A phenylalanine in a loop of MobB, a bacterial accessory protein in molybdenum cofactor biosynthesis, stood out at this site, with several hydrophobic binder side chains gathered against it. The target was the Paenibacillus protein, and the binder was an 86-residue miniprotein.

Target sequence: MPMTKVIGFAGYSGSGKTTIISSVLHLLKMKDYQVAVIKHDAHGHYKEETGADSTLFIQKGADSVITVSPDGLHTFEKQADFKIEKLIASLESMDYILIEGFKMAGHPKIIVFRTEGQRDILAHLEELEVQPIAIATDMDFSHKSIPVLNLNNPQLIVDFILALNP

Starting binder: SDIEIIEVTLFDTVNGRDVTITVRFTIDDETNRVRIEIEMRDENGDVTFSETLDMDPDIIDLELMRLNDDGTFTMRVGDETITMRQ

Folding the sequences together gives this model.
Amino acid sequence: MPMTKVIGFAGYSGSGKTTIISSVLHLLKMKDYQVAVIKHDAHGHYKEETGADSTLFIQKGADSVITVSPDGLHTFEKQADFKIEKLIASLESMDYILIEGFKMAGHPKIIVFRTEGQRDILAHLEELEVQPIAIATDMDFSHKSIPVLNLNNPQLIVDFILALNP
Amino acid sequence: SDIEIIEVTLFDTVNGRDVTITVRFTIDDETNRVRIEIEMRDENGDVTFSETLDMDPDIIDLELMRLNDDGTFTMRVGDETITMRQ
């Protein structure tokens, strides 16, 4: 029985992940696969303007905290009840699900970077015990145990994805 | 205000038609609401169907988003069932 394949693409802004997802999507569609794309924009309008003193205000409800600083807007954090795992499960009729973002989720991920500064995402994922299934980059880069794919050759990335076991 | 957006796009290849279904979840932490916007677009990019739901995030139970073989789209979320036809 065919199973939906879920592949995430994780990288910093400007790494080329959106471009490669579009190219991979195009190539999969040319092979008549049913594909869904999930995009996550969690960049809320949070602003931390200074390191000035903070004033903690009344906590409203069990899961909310409002903090006011004399210098600026405060961190307000709500736990989202909507989870990526439910999204993935709801799409089981698809052949492929391509995910942009959600670095912390449990699905297999291809890490994308184009610059030395962006490469530190690998160290961050190692700290979180997340091991990618491949690395896509246009830099001269190699890894002992993780396949490294040419970011500028989407067909190679599609070939890798098609070869994955469920 | 902090806005979280999750957008799911399903690409329909059934019957050789190039149709897309986009489901956008807008999570607004100031209002404590989730807006769900569903659009179906034909091969020219024109919207042929749309639906908007506004729900309490505590009661959202997303069970299904299916692109059916006949080209229809079915979504089950909470007690709502939406079927969109071309």

That phenylalanine was the target's F82, touched by binder F25, I27 and I60. Nearby, the binder's first strand paired with the target strand running from V35 to D41, and its fifth strand met target S90 and L91. All structures and outcomes here came from a prediction model, so real binding may differ. Every change was made in the binder and compared with the working design, the best so far, which at first was the starting sequence.

## T9S/F25W/L67E

T9S/F25W/L67E made binding far less likely, by the model, which could not place the variant reliably. Binder T9 had paired with target V37 through its backbone, F25 had rested against target F82 and L87, and L67 had only grazed the target. Serine favors strands less than threonine, and tryptophan may have crowded F82, but the effects could not be separated.

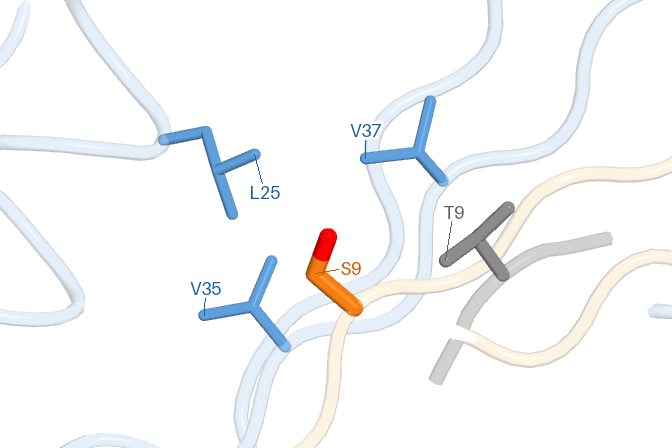
T9S overlaid on the earlier pose near L25, V35 and V37, with the old side chain gray, the new one orange and target residues blue. Throughout, dashed lines are the polar contacts of just the one model drawn; the description keeps to bonds found in a majority of the models.

## F11L/E63D/M65Q

F11L/E63D/M65Q brought a large predicted loss and no dependable complex. Binder F11 had lain against target L25, K29 and V37, and M65 against target L91, while E63 had hardly reached the target. Giving up an aromatic ring and turning methionine polar may have weakened both hydrophobic patches.

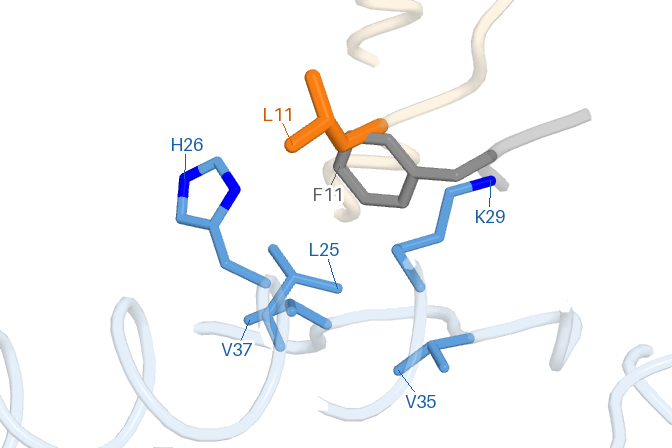
F11L beside target L25, H26, K29, V35 and V37.

## L10I/F11E/M65P

With L10I/F11E/M65P, predicted affinity fell sharply and the binding mode became uncertain. Binder L10 had touched target L91 and M94, and isoleucine reshaped that side chain. Glutamate put a charge where F11 had met nonpolar surface. Proline lacks a backbone NH, so it may have disrupted M65's pairing with target S90.

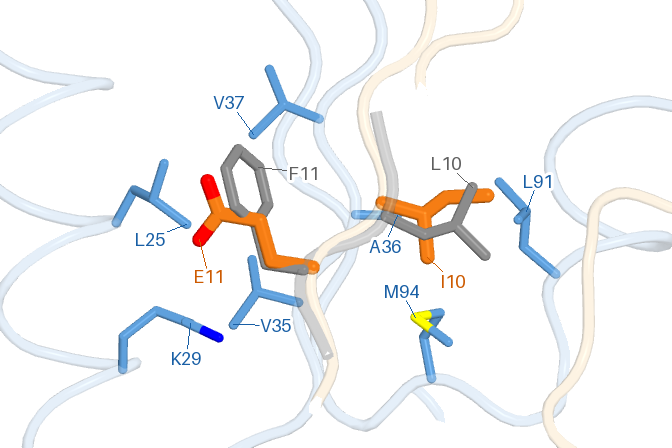
F11E and L10I overlaid on the earlier pose near target L25, K29, V37, L91 and M94.

## T13S

T13S alone was predicted to bind much more weakly, with no trustworthy placement. Binder T13, in the first strand, had merely brushed target K29. Losing its branched side chain might have loosened the strand, but the contacts did not explain so large an effect.

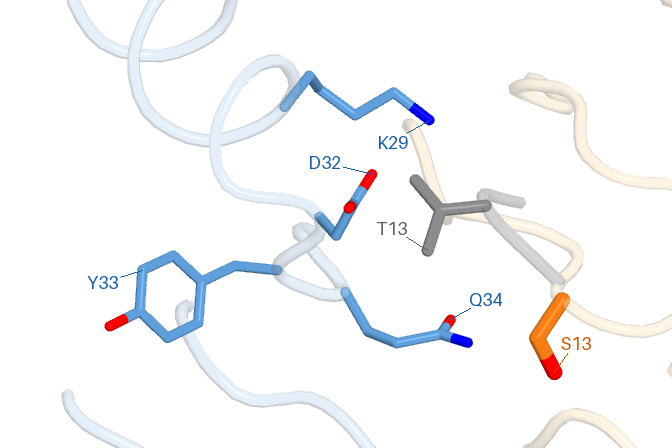
T13S overlaid on the earlier pose near target K29, D32, Y33 and Q34.

## N32Y

N32Y gave a large predicted loss, and the model did not settle on a complex. Binder N32 sat in the third strand without any consistent target contact, so the interface offered no explanation.

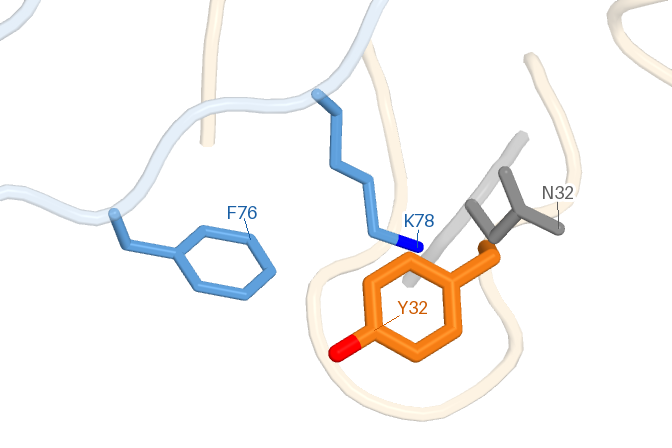
N32Y overlaid on the earlier pose near target F76 and K78.

## E7T

Predicted affinity decreased steeply with E7T, leaving the docking unresolved. Binder E7 had made a backbone hydrogen bond with target K39. Threonine can make the same bond and generally suits strands, so the cause was unclear.

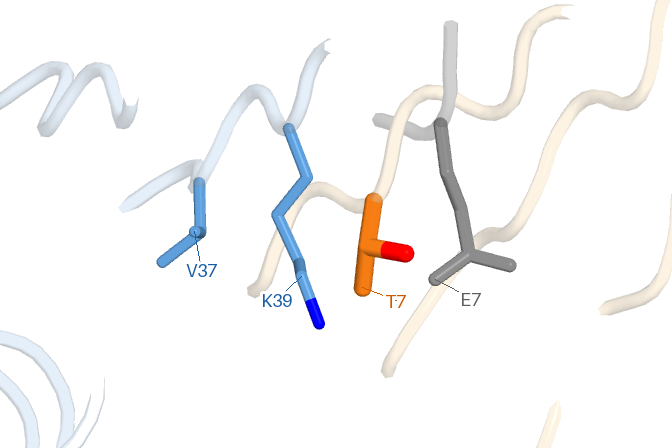
E7T overlaid on the earlier pose near target V37 and K39.

## D2N/F11Y/N32D

D2N/F11Y/N32D was much less likely to bind, by the model, and had no reliable pose. Binder D2 had skimmed the target around G44, and N32 had made no lasting contact. Tyrosine added a hydroxyl to the ring facing target L25, K29 and V37. The loss could not be assigned to any one change.

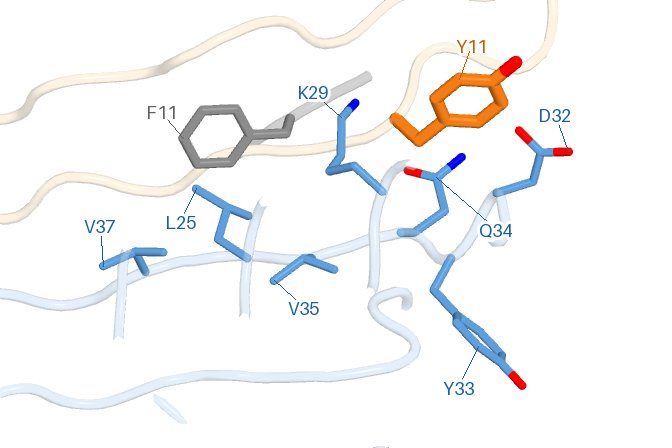
F11Y overlaid on the earlier pose near target L25, K29, V35 and V37.

## I5R/I6D/D58R

I5R/I6D/D58R caused a large predicted loss, with no convincing complex. Binder I5 had paired with target D41, I6 had nestled against target L87 and F102, and D58 had just reached target D81. Arginine might complement those aspartates, but a carboxylate in I6's hydrophobic niche was plausibly costly.

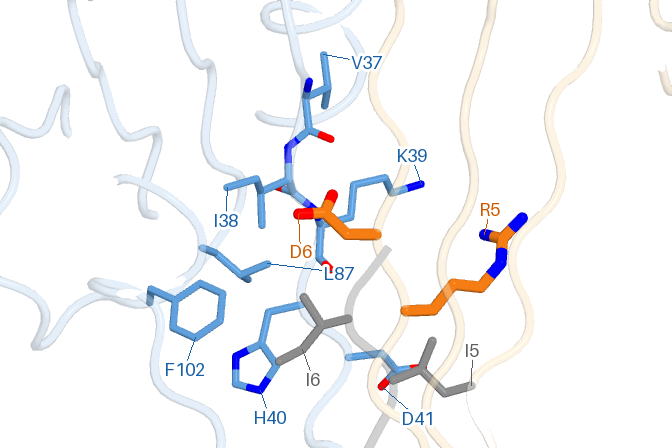
I6D and I5R overlaid on the earlier pose near target K39, D41, L87 and F102.

## N32W

N32W was predicted to bind far more weakly and could not be placed with confidence. Like tyrosine, tryptophan added bulk at a binder position with no regular target contact. An effect on the binder's own fold was possible, though nothing showed it.

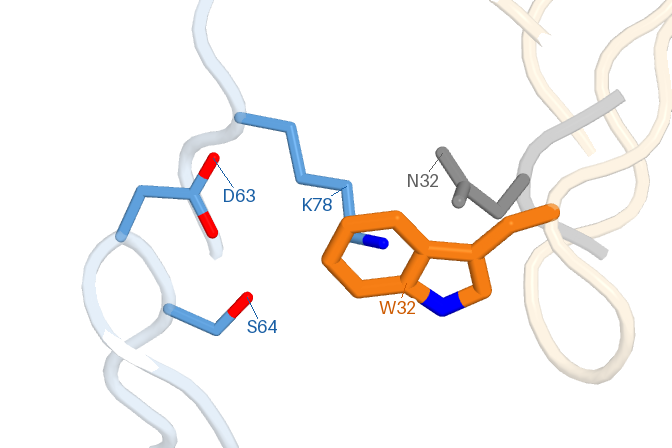
N32W overlaid on the earlier pose near target D63, S64 and K78.

## V8W

V8W sharply decreased predicted affinity and left the pose in doubt. Binder V8 had fitted among target I38, L87 and L91, between the paired strand and a helix. Tryptophan is also hydrophobic, but was probably too big for that space.

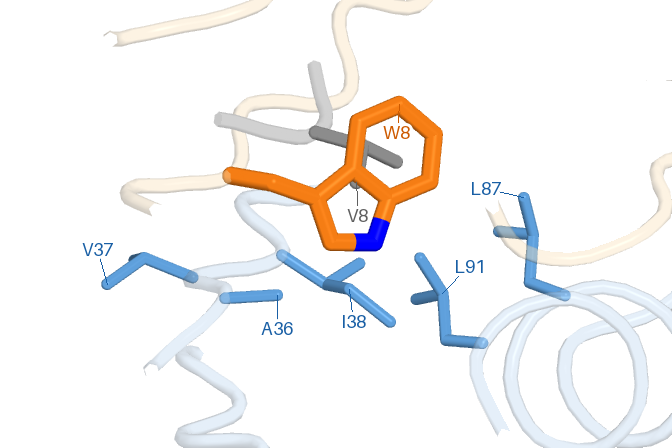
V8W overlaid on the earlier pose near target I38, L87 and L91.

## F11Y

F11Y on its own increased predicted affinity and became the working design. Tyrosine kept the ring's contacts with target L25, K29 and V37 and the backbone bond to V35, while binder D12 came to rest against target Q34.

A ring with a polar tip may suit a patch bordered by lysine, though no hydrogen bond from the hydroxyl appeared. The earlier loss with D2N/F11Y/N32D thus seemed to involve the accompanying changes.

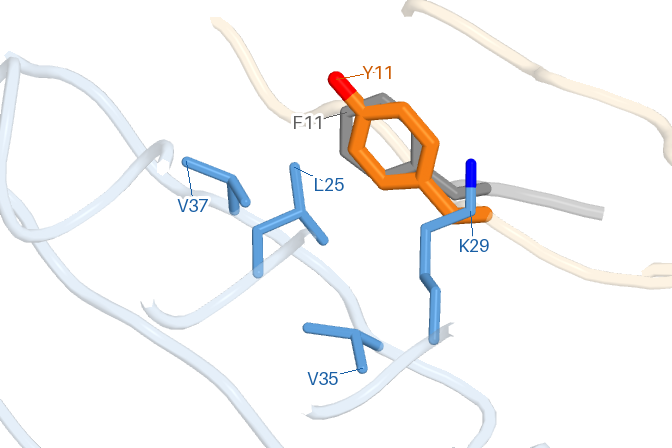
F11Y beside target L25, K29, V35 and V37.

## L10M/D12F/P57R

L10M/D12F/P57R was predicted to bind more tightly, and all three changes joined Y11 in the working design. Binder M10 touched target L91 and M94, as leucine had. F12 gave up aspartate's hydrogen bond to target Q34 but lay against both Q34 and M94. Binder position 57, in a loop, stayed clear of the target.

The neighbors also engaged: Y11 gained a backbone hydrogen bond to target K29, and T13 bonded to K29 and, through backbone, to Q34. Fuller coverage of M94 may have seated this end of the strand better, but no variant isolated the changes.

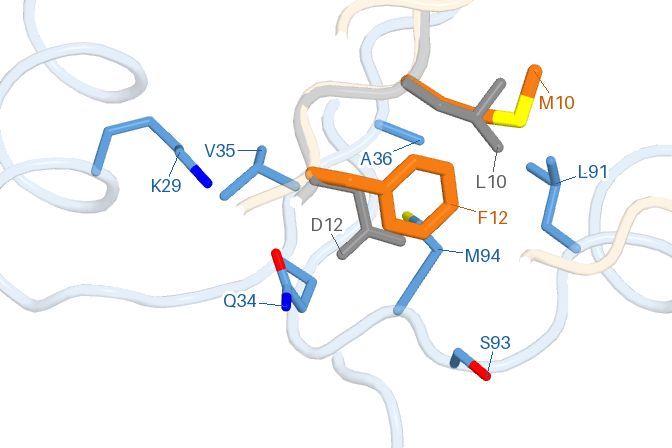
L10M and D12F beside target K29, Q34, L91 and M94.

## M10A/Y11V/T13D

M10A/Y11V/T13D produced a large predicted loss, although the complex still formed in the model. Binder A10 touched target A36 and M94 but no longer reached L91. V11 lost target L25 and V37, D13 lacked threonine's hydrogen bonds, and F12 slipped off target Q34. A new salt bridge from binder D18 to target K29 apparently could not make up for the thinner packing.

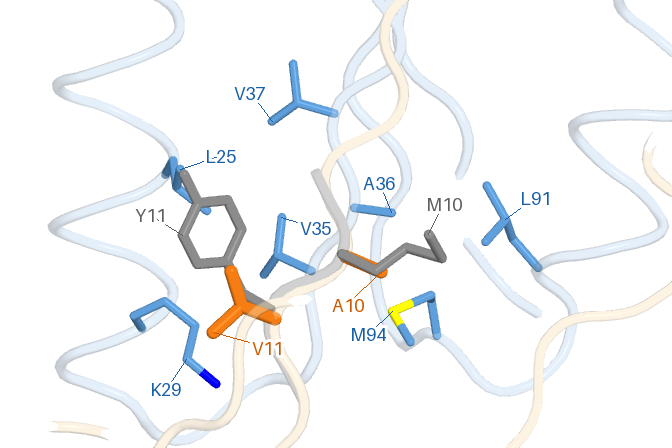
Y11V and M10A beside target L25, K29, V37, L91 and M94.

## E7R/Y11F/L67A

E7R/Y11F/L67A made binding much less likely, by the model, with no credible pose. Arginine put a positive charge at the binder position paired with target K39, and alanine trimmed a side chain that had only grazed target S93. Y11F undid an earlier predicted gain, but phenylalanine had docked in the starting design, so the reversal may not have been the whole cause.

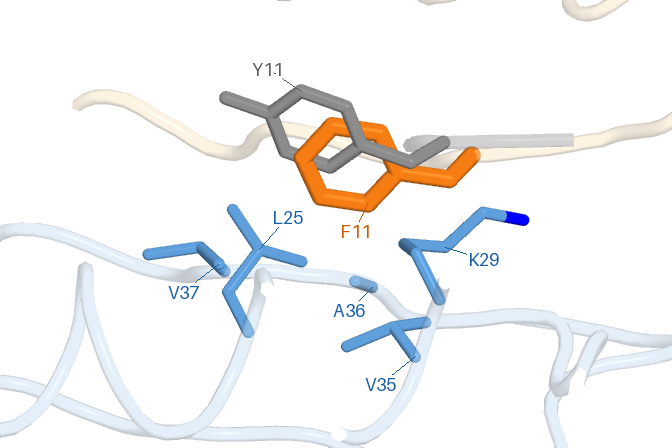
Y11F overlaid on the earlier pose near target L25, K29, V35 and V37.

## E7Y

E7Y left predicted affinity about the same and was not kept. Binder Y7 preserved the backbone bond to target K39 and added side-chain packing against that lysine, without evident benefit. Glutamate's charge therefore seemed dispensable, which left the loss with threonine unexplained.

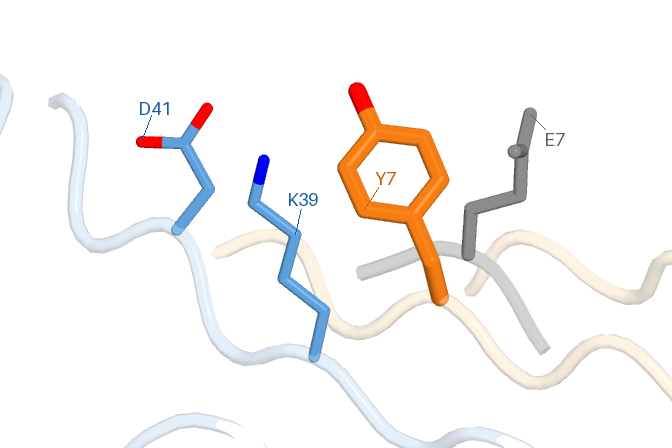
E7Y beside target K39 and D41.

## D61S

Predicted binding was essentially unchanged by D61S, and the working design retained aspartate. Serine gave up this binder loop's salt bridge to target K86. Elsewhere, binder I6 lost contact with target F102, and binder R66 formed a salt bridge with target E92. These shifts may have balanced out, or the K86 bridge may have contributed little.

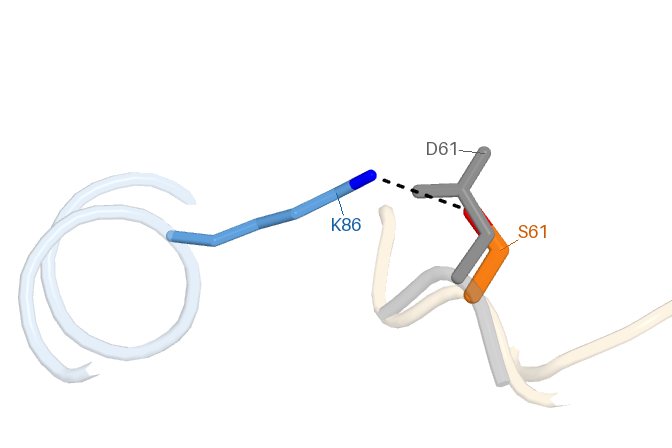
D61S beside target K86.

## E7D/V8I/Y11N

E7D/V8I/Y11N decreased predicted affinity. Binder D7 still paired with target K39, and I8 kept target I38 and L91 but lost L87. N11 gained a hydrogen bond to the backbone of target V35, yet lost V37 and the backbone bond to K29.

Binder E4 also moved near the like-charged target D81, while the R66 bridge to target E92 reappeared. Poorer hydrophobic packing was a plausible cause, though no single change could be blamed.

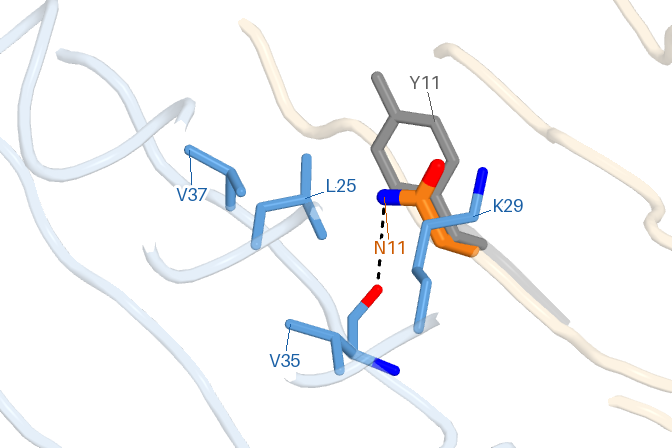
Y11N beside target L25, K29, V35 and V37.

## Y11K

Y11K was predicted to bind much more weakly. Binder K11 kept the backbone bonds to target K29 and V35 and still touched L25 and K29, but lost V37, as valine and asparagine had. Losing the ring and placing a positive charge beside K29 probably both hurt. The bridge between binder R66 and target E92 formed again without rescuing the variant.

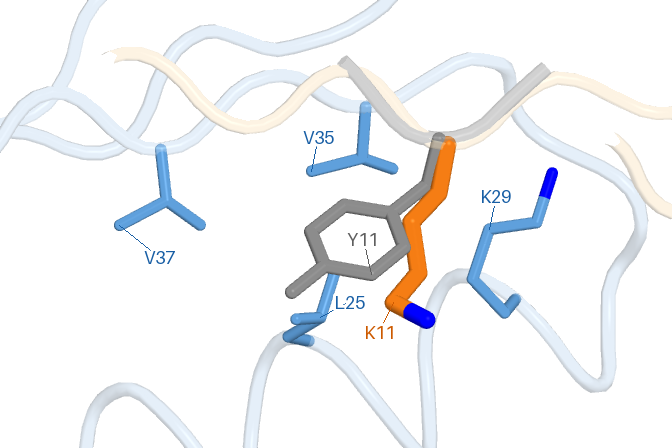
Y11K beside target L25, K29, V35 and V37.

## The final design

The best design overall carried L10M/F11Y/D12F/P57R. It had a confidently modelled interface and a large predicted gain over the start.

Final binder: SDIEIIEVTMYFTVNGRDVTITVRFTIDDETNRVRIEIEMRDENGDVTFSETLDMDRDIIDLELMRLNDDGTFTMRVGDETITMRQ

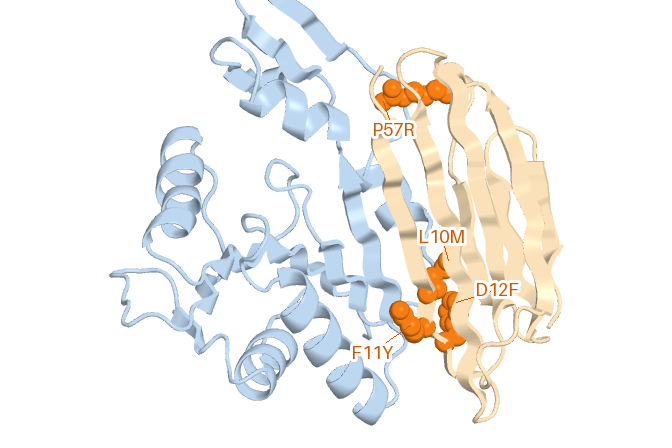
The whole final complex, with the target pale blue, the binder pale orange and side chains that differ from the start as orange spheres.

The predictions favored a binder that paired its first strand with the target's, through backbone bonds from binder positions 5, 7, 9 and 11 to target D41, K39, V37 and V35. Position 11 did best with an aromatic ring spanning target L25, K29 and V37, preferably tyrosine. Position 8 suited a compact valine among target I38, L87 and L91. Methionine at 10 and phenylalanine at 12, favored as part of one combined change, covered target M94, while binder T13 hydrogen-bonded to target K29 and Q34.

Binder I6, F25, I27, I60 and L62 supplied a hydrophobic surface around target F82, and M65 held the fifth strand against target S90 to E92, although none was tested alone. Salt bridges to target K86 or E92 brought no clear predicted advantage.

The model disfavored tryptophan at binder position 8, lysine at 11, and combinations that shrank the hydrophobic side chains or made them polar. It also disfavored E7T, T13S and large aromatics at 32, for reasons the contacts did not reveal.